The starting design is a 92-residue minibinder modelled against 2-amino-4-hydroxy-6-hydroxymethyldihydropteridine diphosphokinase from Acinetobacter apis. All structures and outcomes here are computed, not measured.

Target sequence: MIYALSLASNLEAEQHIGWAIEQLSSLGELTLSQFFDIPCRDGVGEGYINGACILKTKAYTKGQIITLLKDLEHQAGRVRPSHSVSLDIDLIAWQESETWQFNLKKMPLTFDVKLPLSEIMQHAELEIDQHEHMTYCIKPIIPMQHRV

Starting binder: MTARTTRRLLRGIGEPHALVTDRGRTALLYRLEESEKGPEIVAGNLFRVEDEEEARRIVEVLREEGVPVREVPADDPEWQRLAAEHRRLSRR

The predicted pose of the binder on its target:
Amino acid sequence: MIYALSLASNLEAEQHIGWAIEQLSSLGELTLSQFFDIPCRDGVGEGYINGACILKTKAYTKGQIITLLKDLEHQAGRVRPSHSVSLDIDLIAWQESETWQFNLKKMPLTFDVKLPLSEIMQHAELEIDQHEHMTYCIKPIIPMQHRV
Amino acid sequence: MTARTTRRLLRGIGEPHALVTDRGRTALLYRLEESEKGPEIVAGNLFRVEDEEEARRIVEVLREEGVPVREVPADDPEWQRLAAEHRRLSRR
């Protein structure tokens, strides 16, 4: 199975996203996008660090992946409700018989998902609205456990 | 940012121009359409690239894709005006 995931954080993002990448890498073959600093859409507060990845694994079903992502968010200390998001990982799509299926609970996709996922996936659902006016920053993310 | 992502942005904007400053590290991709009040930005992306080498790579991709690219100083009046207009539109 091949899974397309989004990653986001606005609280200690390098630490939490770096940790999440290490956890996801233990589940299978992981391909990463670059990460983007994208302001909140309403203009209030700090922006999010947004990225995406493709996880290829034979070990986990879609339902198991959804459960694992929720567990990772919990381990990262995600508090709900909160304006501060230590880690937000979503299942965006999965591939069945070379056809992508999209998670209807996450539709319609937003720029903060489309931009990073475009680096590692091709699909019509990733087309960007021609009337969007976006401002963002491209920045690297390094796994936390390897920074010593 | 990959060439794939760059082409997707360019398709979304629809034949943009580029103004770049700060040695390519800050870029405005924009498309103008004529209106009764003169040219207006109807689509665009304003972005900064923290890594200078990645910034240069992105500018190279833009030129390879046929985007008219102009490098300007940060105090260029056209840059200041268009970047400010884009920021106002992006906060909607």

The binder's third strand pairs backbone to backbone with target Met134 through Ile138, and its Asn45 and Phe47 lie against target Tyr136. Its first helix covers target Leu115, Ser118, Glu119 and the loop around Ile128, while its third helix rests on target His133.

The first design carries p.Ser90Ala, in the third helix, and in the prediction it looks like an improvement. Serine leans on target His133 and hydrogen-bonds to Thr135, whereas alanine keeps only the His133 contact. Alanine's preference for helices may outweigh the lost bond, and binder Glu50 also gains a salt bridge to target Lys139. This design becomes the baseline.

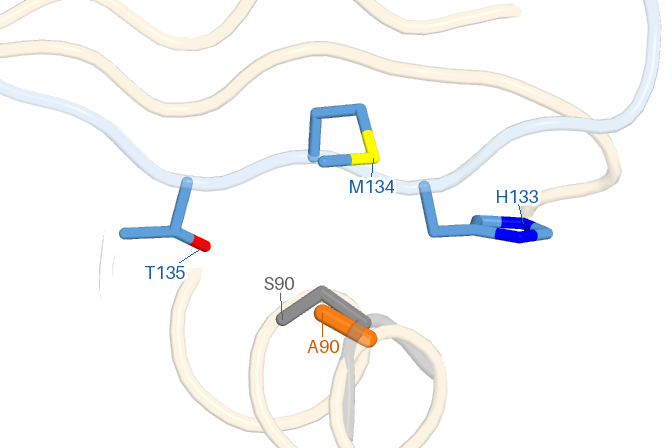
Binder p.Ser90Ala, with the old side chain gray, the new one orange, and target His133, Met134 and Thr135 blue. Here and below, any dashes link polar atoms that lie close in one sampled model; the text goes by what most predictions agree on, which may be fewer bonds.

With p.Phe47Gln, in the pairing strand, predicted binding suffers badly. Phenylalanine lies across target Tyr136 and Ile138, and the mutant cannot be placed reliably on the target. A polar amide is probably a poor cover for that hydrophobic patch, so Phe47 stays.

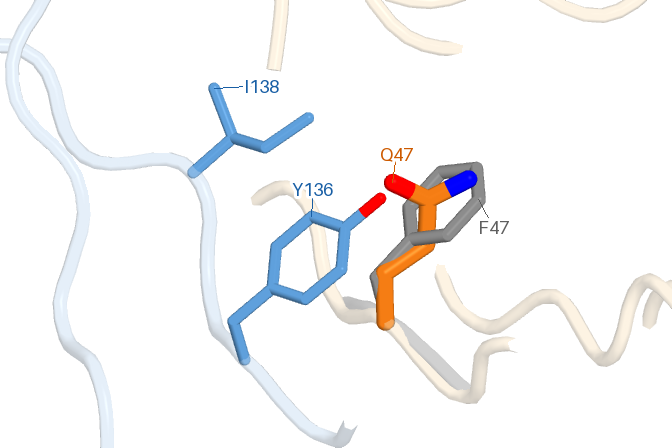
Binder p.Phe47Gln overlaid on the baseline pose, beside target Tyr136 and Ile138.

Modelled binding strength for the p.Arg91Ile design seems lower than for the baseline. This arginine, in the binder's tail, has no consistent partner. Isoleucine reaches target Asp42, an unpromising match for a hydrocarbon, while hydrogen bonds to target Glu119 and His133 disappear elsewhere. The mutation is dropped.

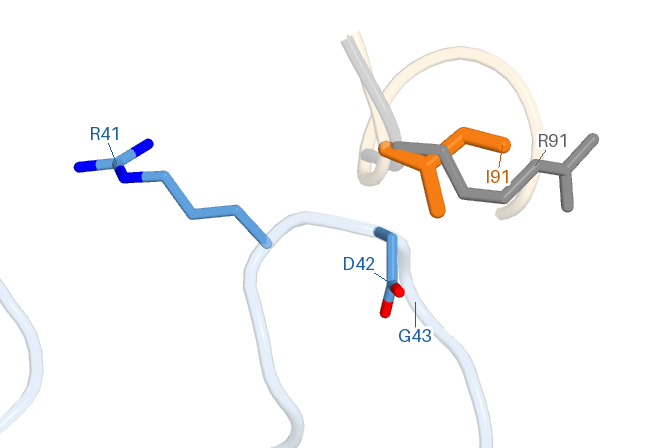
Binder p.Arg91Ile near target Arg41, Asp42 and Gly43.

Built into the baseline's first helix, p.Leu9Ile tightens predicted binding. Leucine sits against target Phe111, Leu115 and Ile128, whereas isoleucine only grazes Leu115, Ile128 and Tyr136. Both suit this hydrophobic surface, and the lighter contact does not explain the gain. Ile9 joins Ala90 in the baseline.

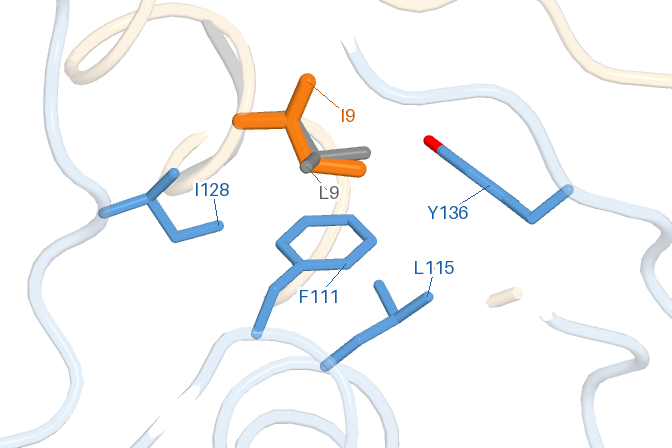
Binder p.Leu9Ile among target Phe111, Leu115, Ile128 and Tyr136.

For computed binding, p.Asn45Val in the pairing strand is detrimental. Asparagine both touches and hydrogen-bonds to target Tyr136. Valine touches Tyr136 and Met134 but cannot make that bond, and binder Phe47 and Glu50 lose contacts with target Ile138. The polar bond appears to be worth more than added hydrophobic contact, and Asn45 is kept.

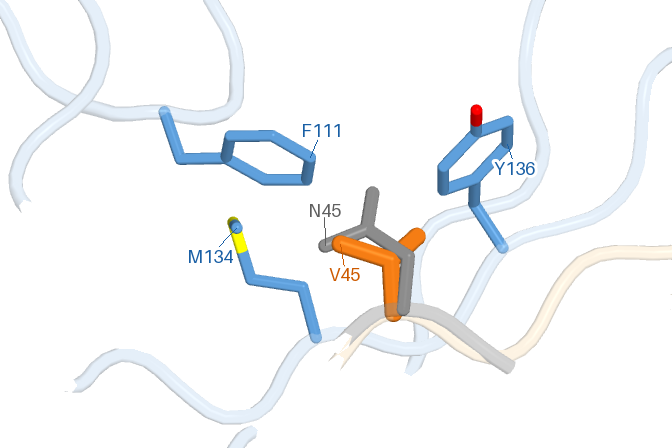
Binder p.Asn45Val with target Phe111, Met134 and Tyr136.

The p.Asn45Lys design's engagement with the target is expected to fade sharply. No dependable complex emerges once the amide that bonds to target Tyr136 is replaced this way. Lysine is longer and charged, and may be hard to accommodate beside an aromatic ring and its hydrophobic neighbours. The baseline stands.

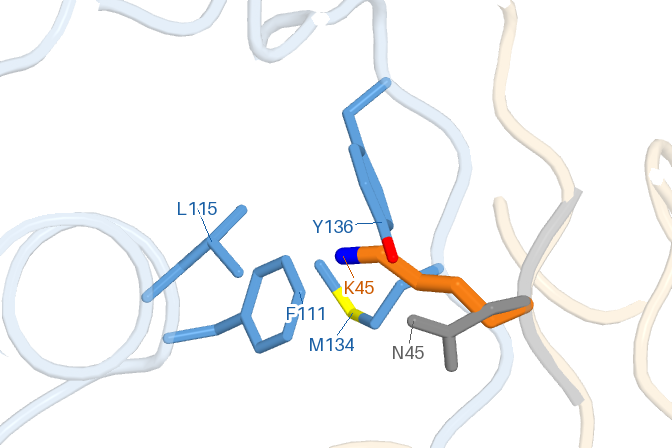
Binder p.Asn45Lys overlaid on the baseline pose, with target Phe111, Leu115, Met134 and Tyr136.

Frankly, the p.Glu50Lys mutant looks like a large step backward in the prediction. From a loop just past the pairing strand, glutamate forms a salt bridge with target Lys139, touches Cys137 and Pro140, and shares a backbone bond with Ile138. The mutant has no convincing placement, plausibly because attraction to Lys139 turns into repulsion. Glu50 remains.

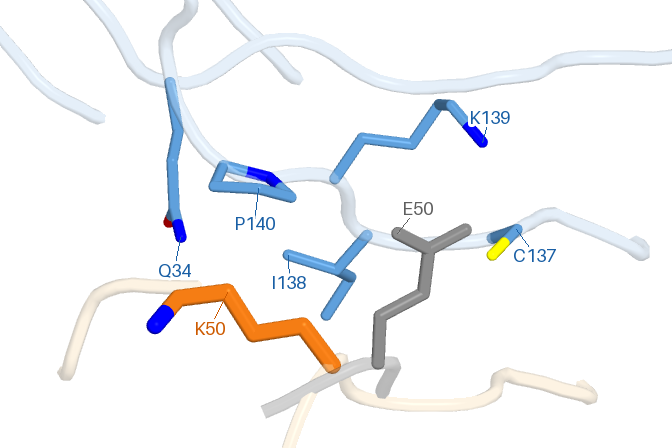
Binder p.Glu50Lys overlaid on the baseline pose, near target Cys137 through Pro140.

As for p.Met1Lys, at the binder's N-terminus, modelled binding suffers severely. Methionine rests on target Ile138 while its backbone bonds to Gln34. With lysine, the binder's position becomes uncertain. The two side chains have similar reach, so a charge against hydrophobic Ile138 is the likelier problem. Met1 is retained.

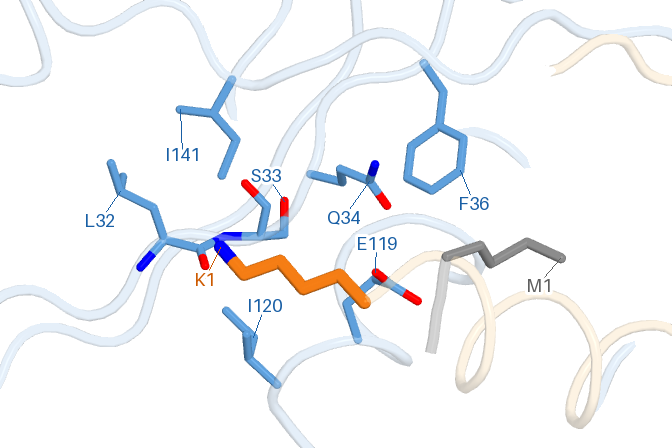
Binder p.Met1Lys overlaid on the baseline pose, with target residues including Gln34, Phe36 and Glu119.

Predicted binding strength for the p.Arg8Gln design seems far lower than for the baseline. From the first helix, arginine hydrogen-bonds to target Ser118 and lies along Leu126, Glu127 and Ile128. Glutamine gives no trustworthy arrangement to inspect, though its amide may be badly positioned for these partners. It is not carried forward.

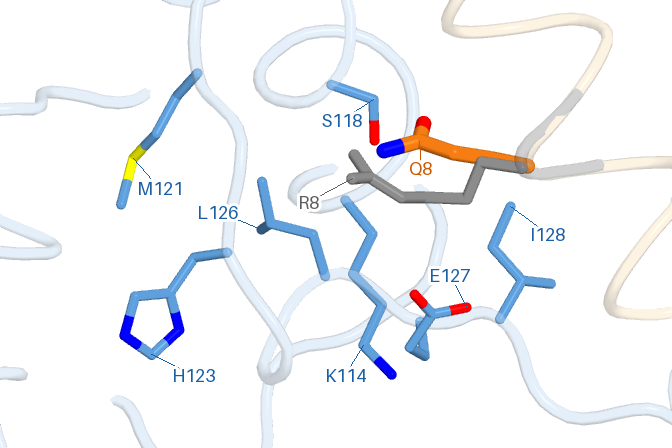
Binder p.Arg8Gln overlaid on the baseline pose, beside target Ser118 and Leu126 through Ile128.

Introduced into the pairing strand, p.Gly44Asn greatly loosens computed binding. Asparagine keeps glycine's backbone bonds to target Glu132 and Met134, and adds a hydrogen bond and packing with His133. However, binder Ile41, Leu46 and Phe47 lose contacts with target His133, Thr135 and Ile138, respectively. A side chain here seems to disturb how the whole strand sits, so glycine stays.

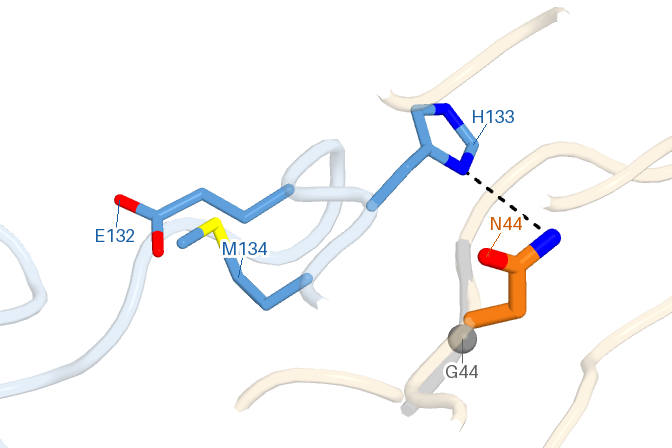
Binder p.Gly44Asn against target Glu132, His133 and Met134.

For predicted binding, p.Ile9Thr is strongly detrimental. Isoleucine only brushes target Leu115, Ile128 and Tyr136, yet the threonine design finds no reliable seat. Threonine is also branched near the backbone but is smaller and polar, which suggests that this patch needs hydrophobic bulk. The baseline keeps Ile9.

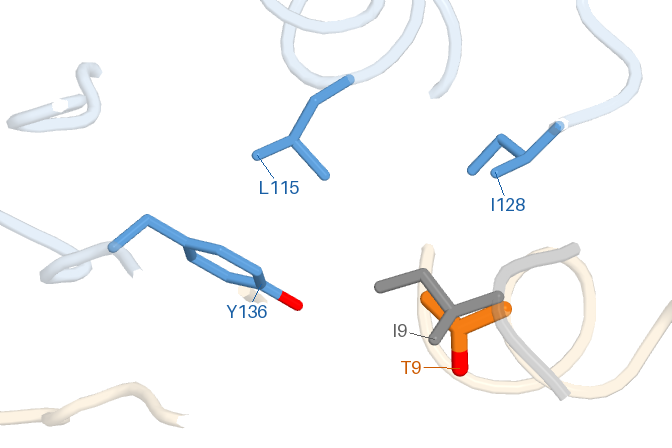
Binder p.Ile9Thr overlaid on the baseline pose, with target Leu115, Ile128 and Tyr136.

The p.Ile13Val design's modelled engagement with the target fades steeply. This first-helix isoleucine makes only glancing contact with target Gln130, but removing one carbon leaves the complex poorly defined. The contacts do not account for so large an effect, although Ile13 might support the binder's own fold. It is kept.

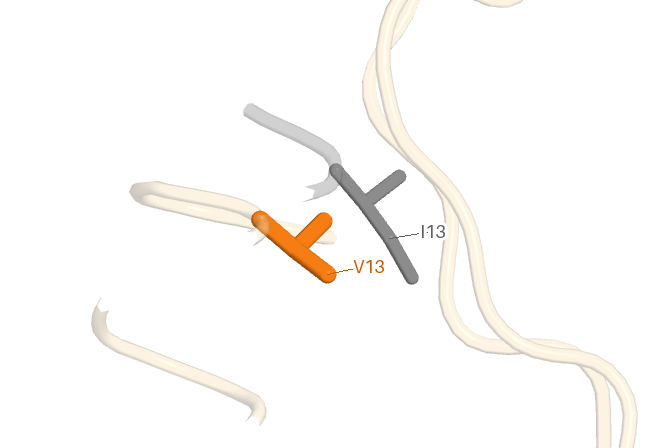
Binder p.Ile13Val, with no target residue near enough to draw.

The p.Val49Gln mutant, in the pairing strand, looks like a major predicted setback. Valine just reaches target Ile138, and with glutamine no credible docking appears. Valine's preference for strands and its hydrophobicity may matter more than that light contact. The baseline is unchanged.

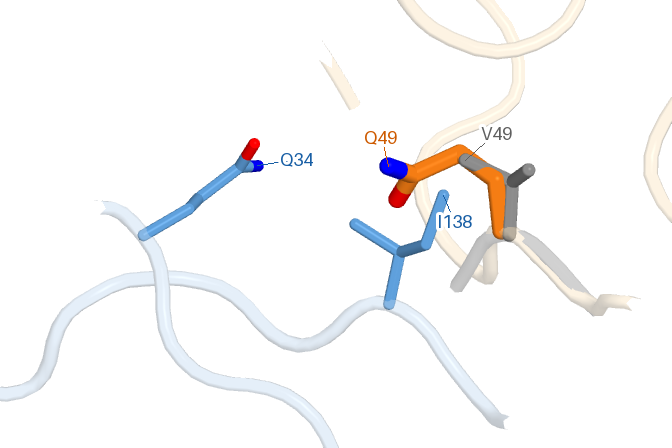
Binder p.Val49Gln overlaid on the baseline pose, near target Gln34 and Ile138.

In the case of p.Arg8Asn, predicted binding improves. Asparagine keeps the hydrogen bond to target Ser118 and the contact with Ile128, and trades packing along Leu126 and Glu127 for hydrogen bonds to the backbone of Leu126 and Ile128. Binder Met1, Ile9 and Arg11 also settle against target Phe36, Leu115 and Glu127, respectively. Given how glutamine fares, the shorter reach of this amide is probably what suits the loop. Asn8 enters the baseline.

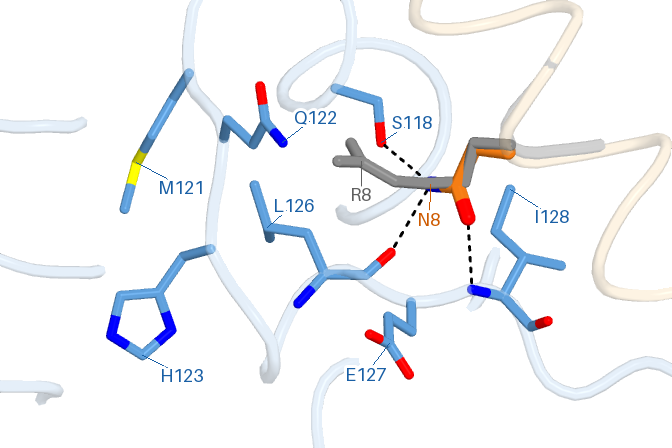
Binder p.Arg8Asn beside target Ser118, Leu126, Glu127 and Ile128.

Computed binding strength for the p.Ala43His design seems lower than for the baseline. Alanine, in the pairing strand, skims target Gln130, Glu132 and His133. Histidine presses against Gln130 and His131 and bonds to their backbone. These added contacts do not explain the decline, though fitting a ring against the loop may carry a cost. Ala43 stays.

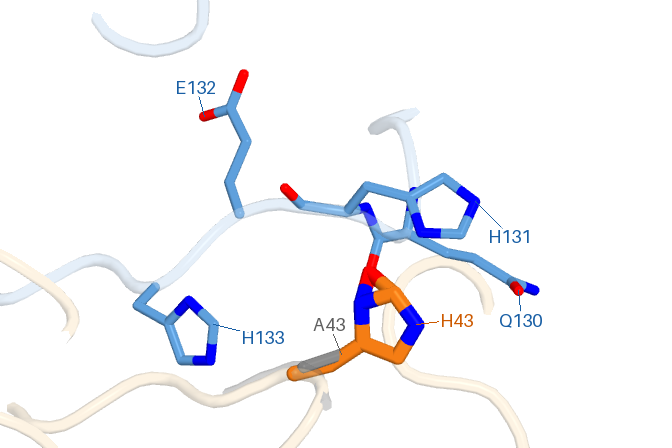
Binder p.Ala43His alongside target Gln130 through His133.

Placed in the current baseline, p.Arg91Ile loosens predicted binding. This time neither side chain holds a lasting contact with the target. Binder Met1 loses its backbone bond to target Gln34, and binder Arg11 loses its packing and salt bridge with target Glu127. How the tail causes these losses is unclear, and the mutation is again dropped.

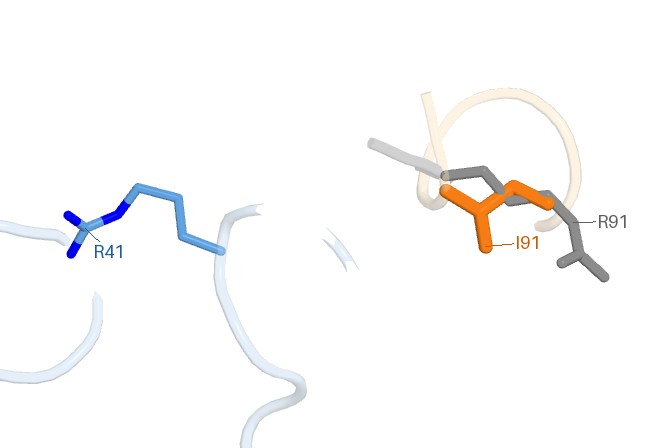
Binder p.Arg91Ile near target Arg41.

The best design overall combines p.Arg8Asn, p.Leu9Ile and p.Ser90Ala. It is predicted to bind far better than the starting design, with a confidently modelled interface.

Final binder: MTARTTRNILRGIGEPHALVTDRGRTALLYRLEESEKGPEIVAGNLFRVEDEEEARRIVEVLREEGVPVREVPADDPEWQRLAAEHRRLARR

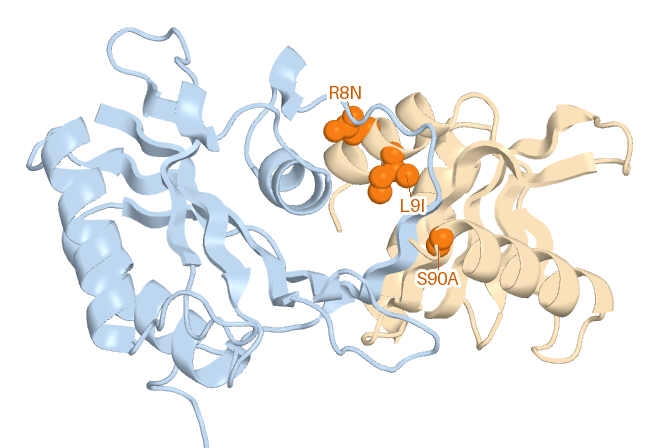
The final complex, with the target pale blue, the binder pale orange, and side chains that differ from the start as orange spheres.

The predictions favor a binder whose Gly44, Leu46 and Arg48 pair through their backbones with target Met134 to Ile138. Along and just beyond that strand, they prefer Asn45 to hydrogen-bond with target Tyr136, Phe47 to cover target Tyr136 and Ile138, and acidic Glu50 to meet target Lys139. On the N-terminal side, they favor hydrophobic Met1 against target Phe36 and Ile138, the short amide of Asn8 between target Ser118 and the Leu126 to Ile128 backbone, and hydrophobic Ile9 against target Leu115. In the third helix, alanine is preferred to serine at position 90, beside target His133.

They disfavor the larger side chains tried at binder positions 43 and 44, lysine at 1, 45 or 50, valine at 45, glutamine at 8, polar replacements at 9, 47 or 49, and isoleucine at 91. They also favor keeping binder Ile13 and Val49, which show that a residue can matter greatly while making little contact with the target.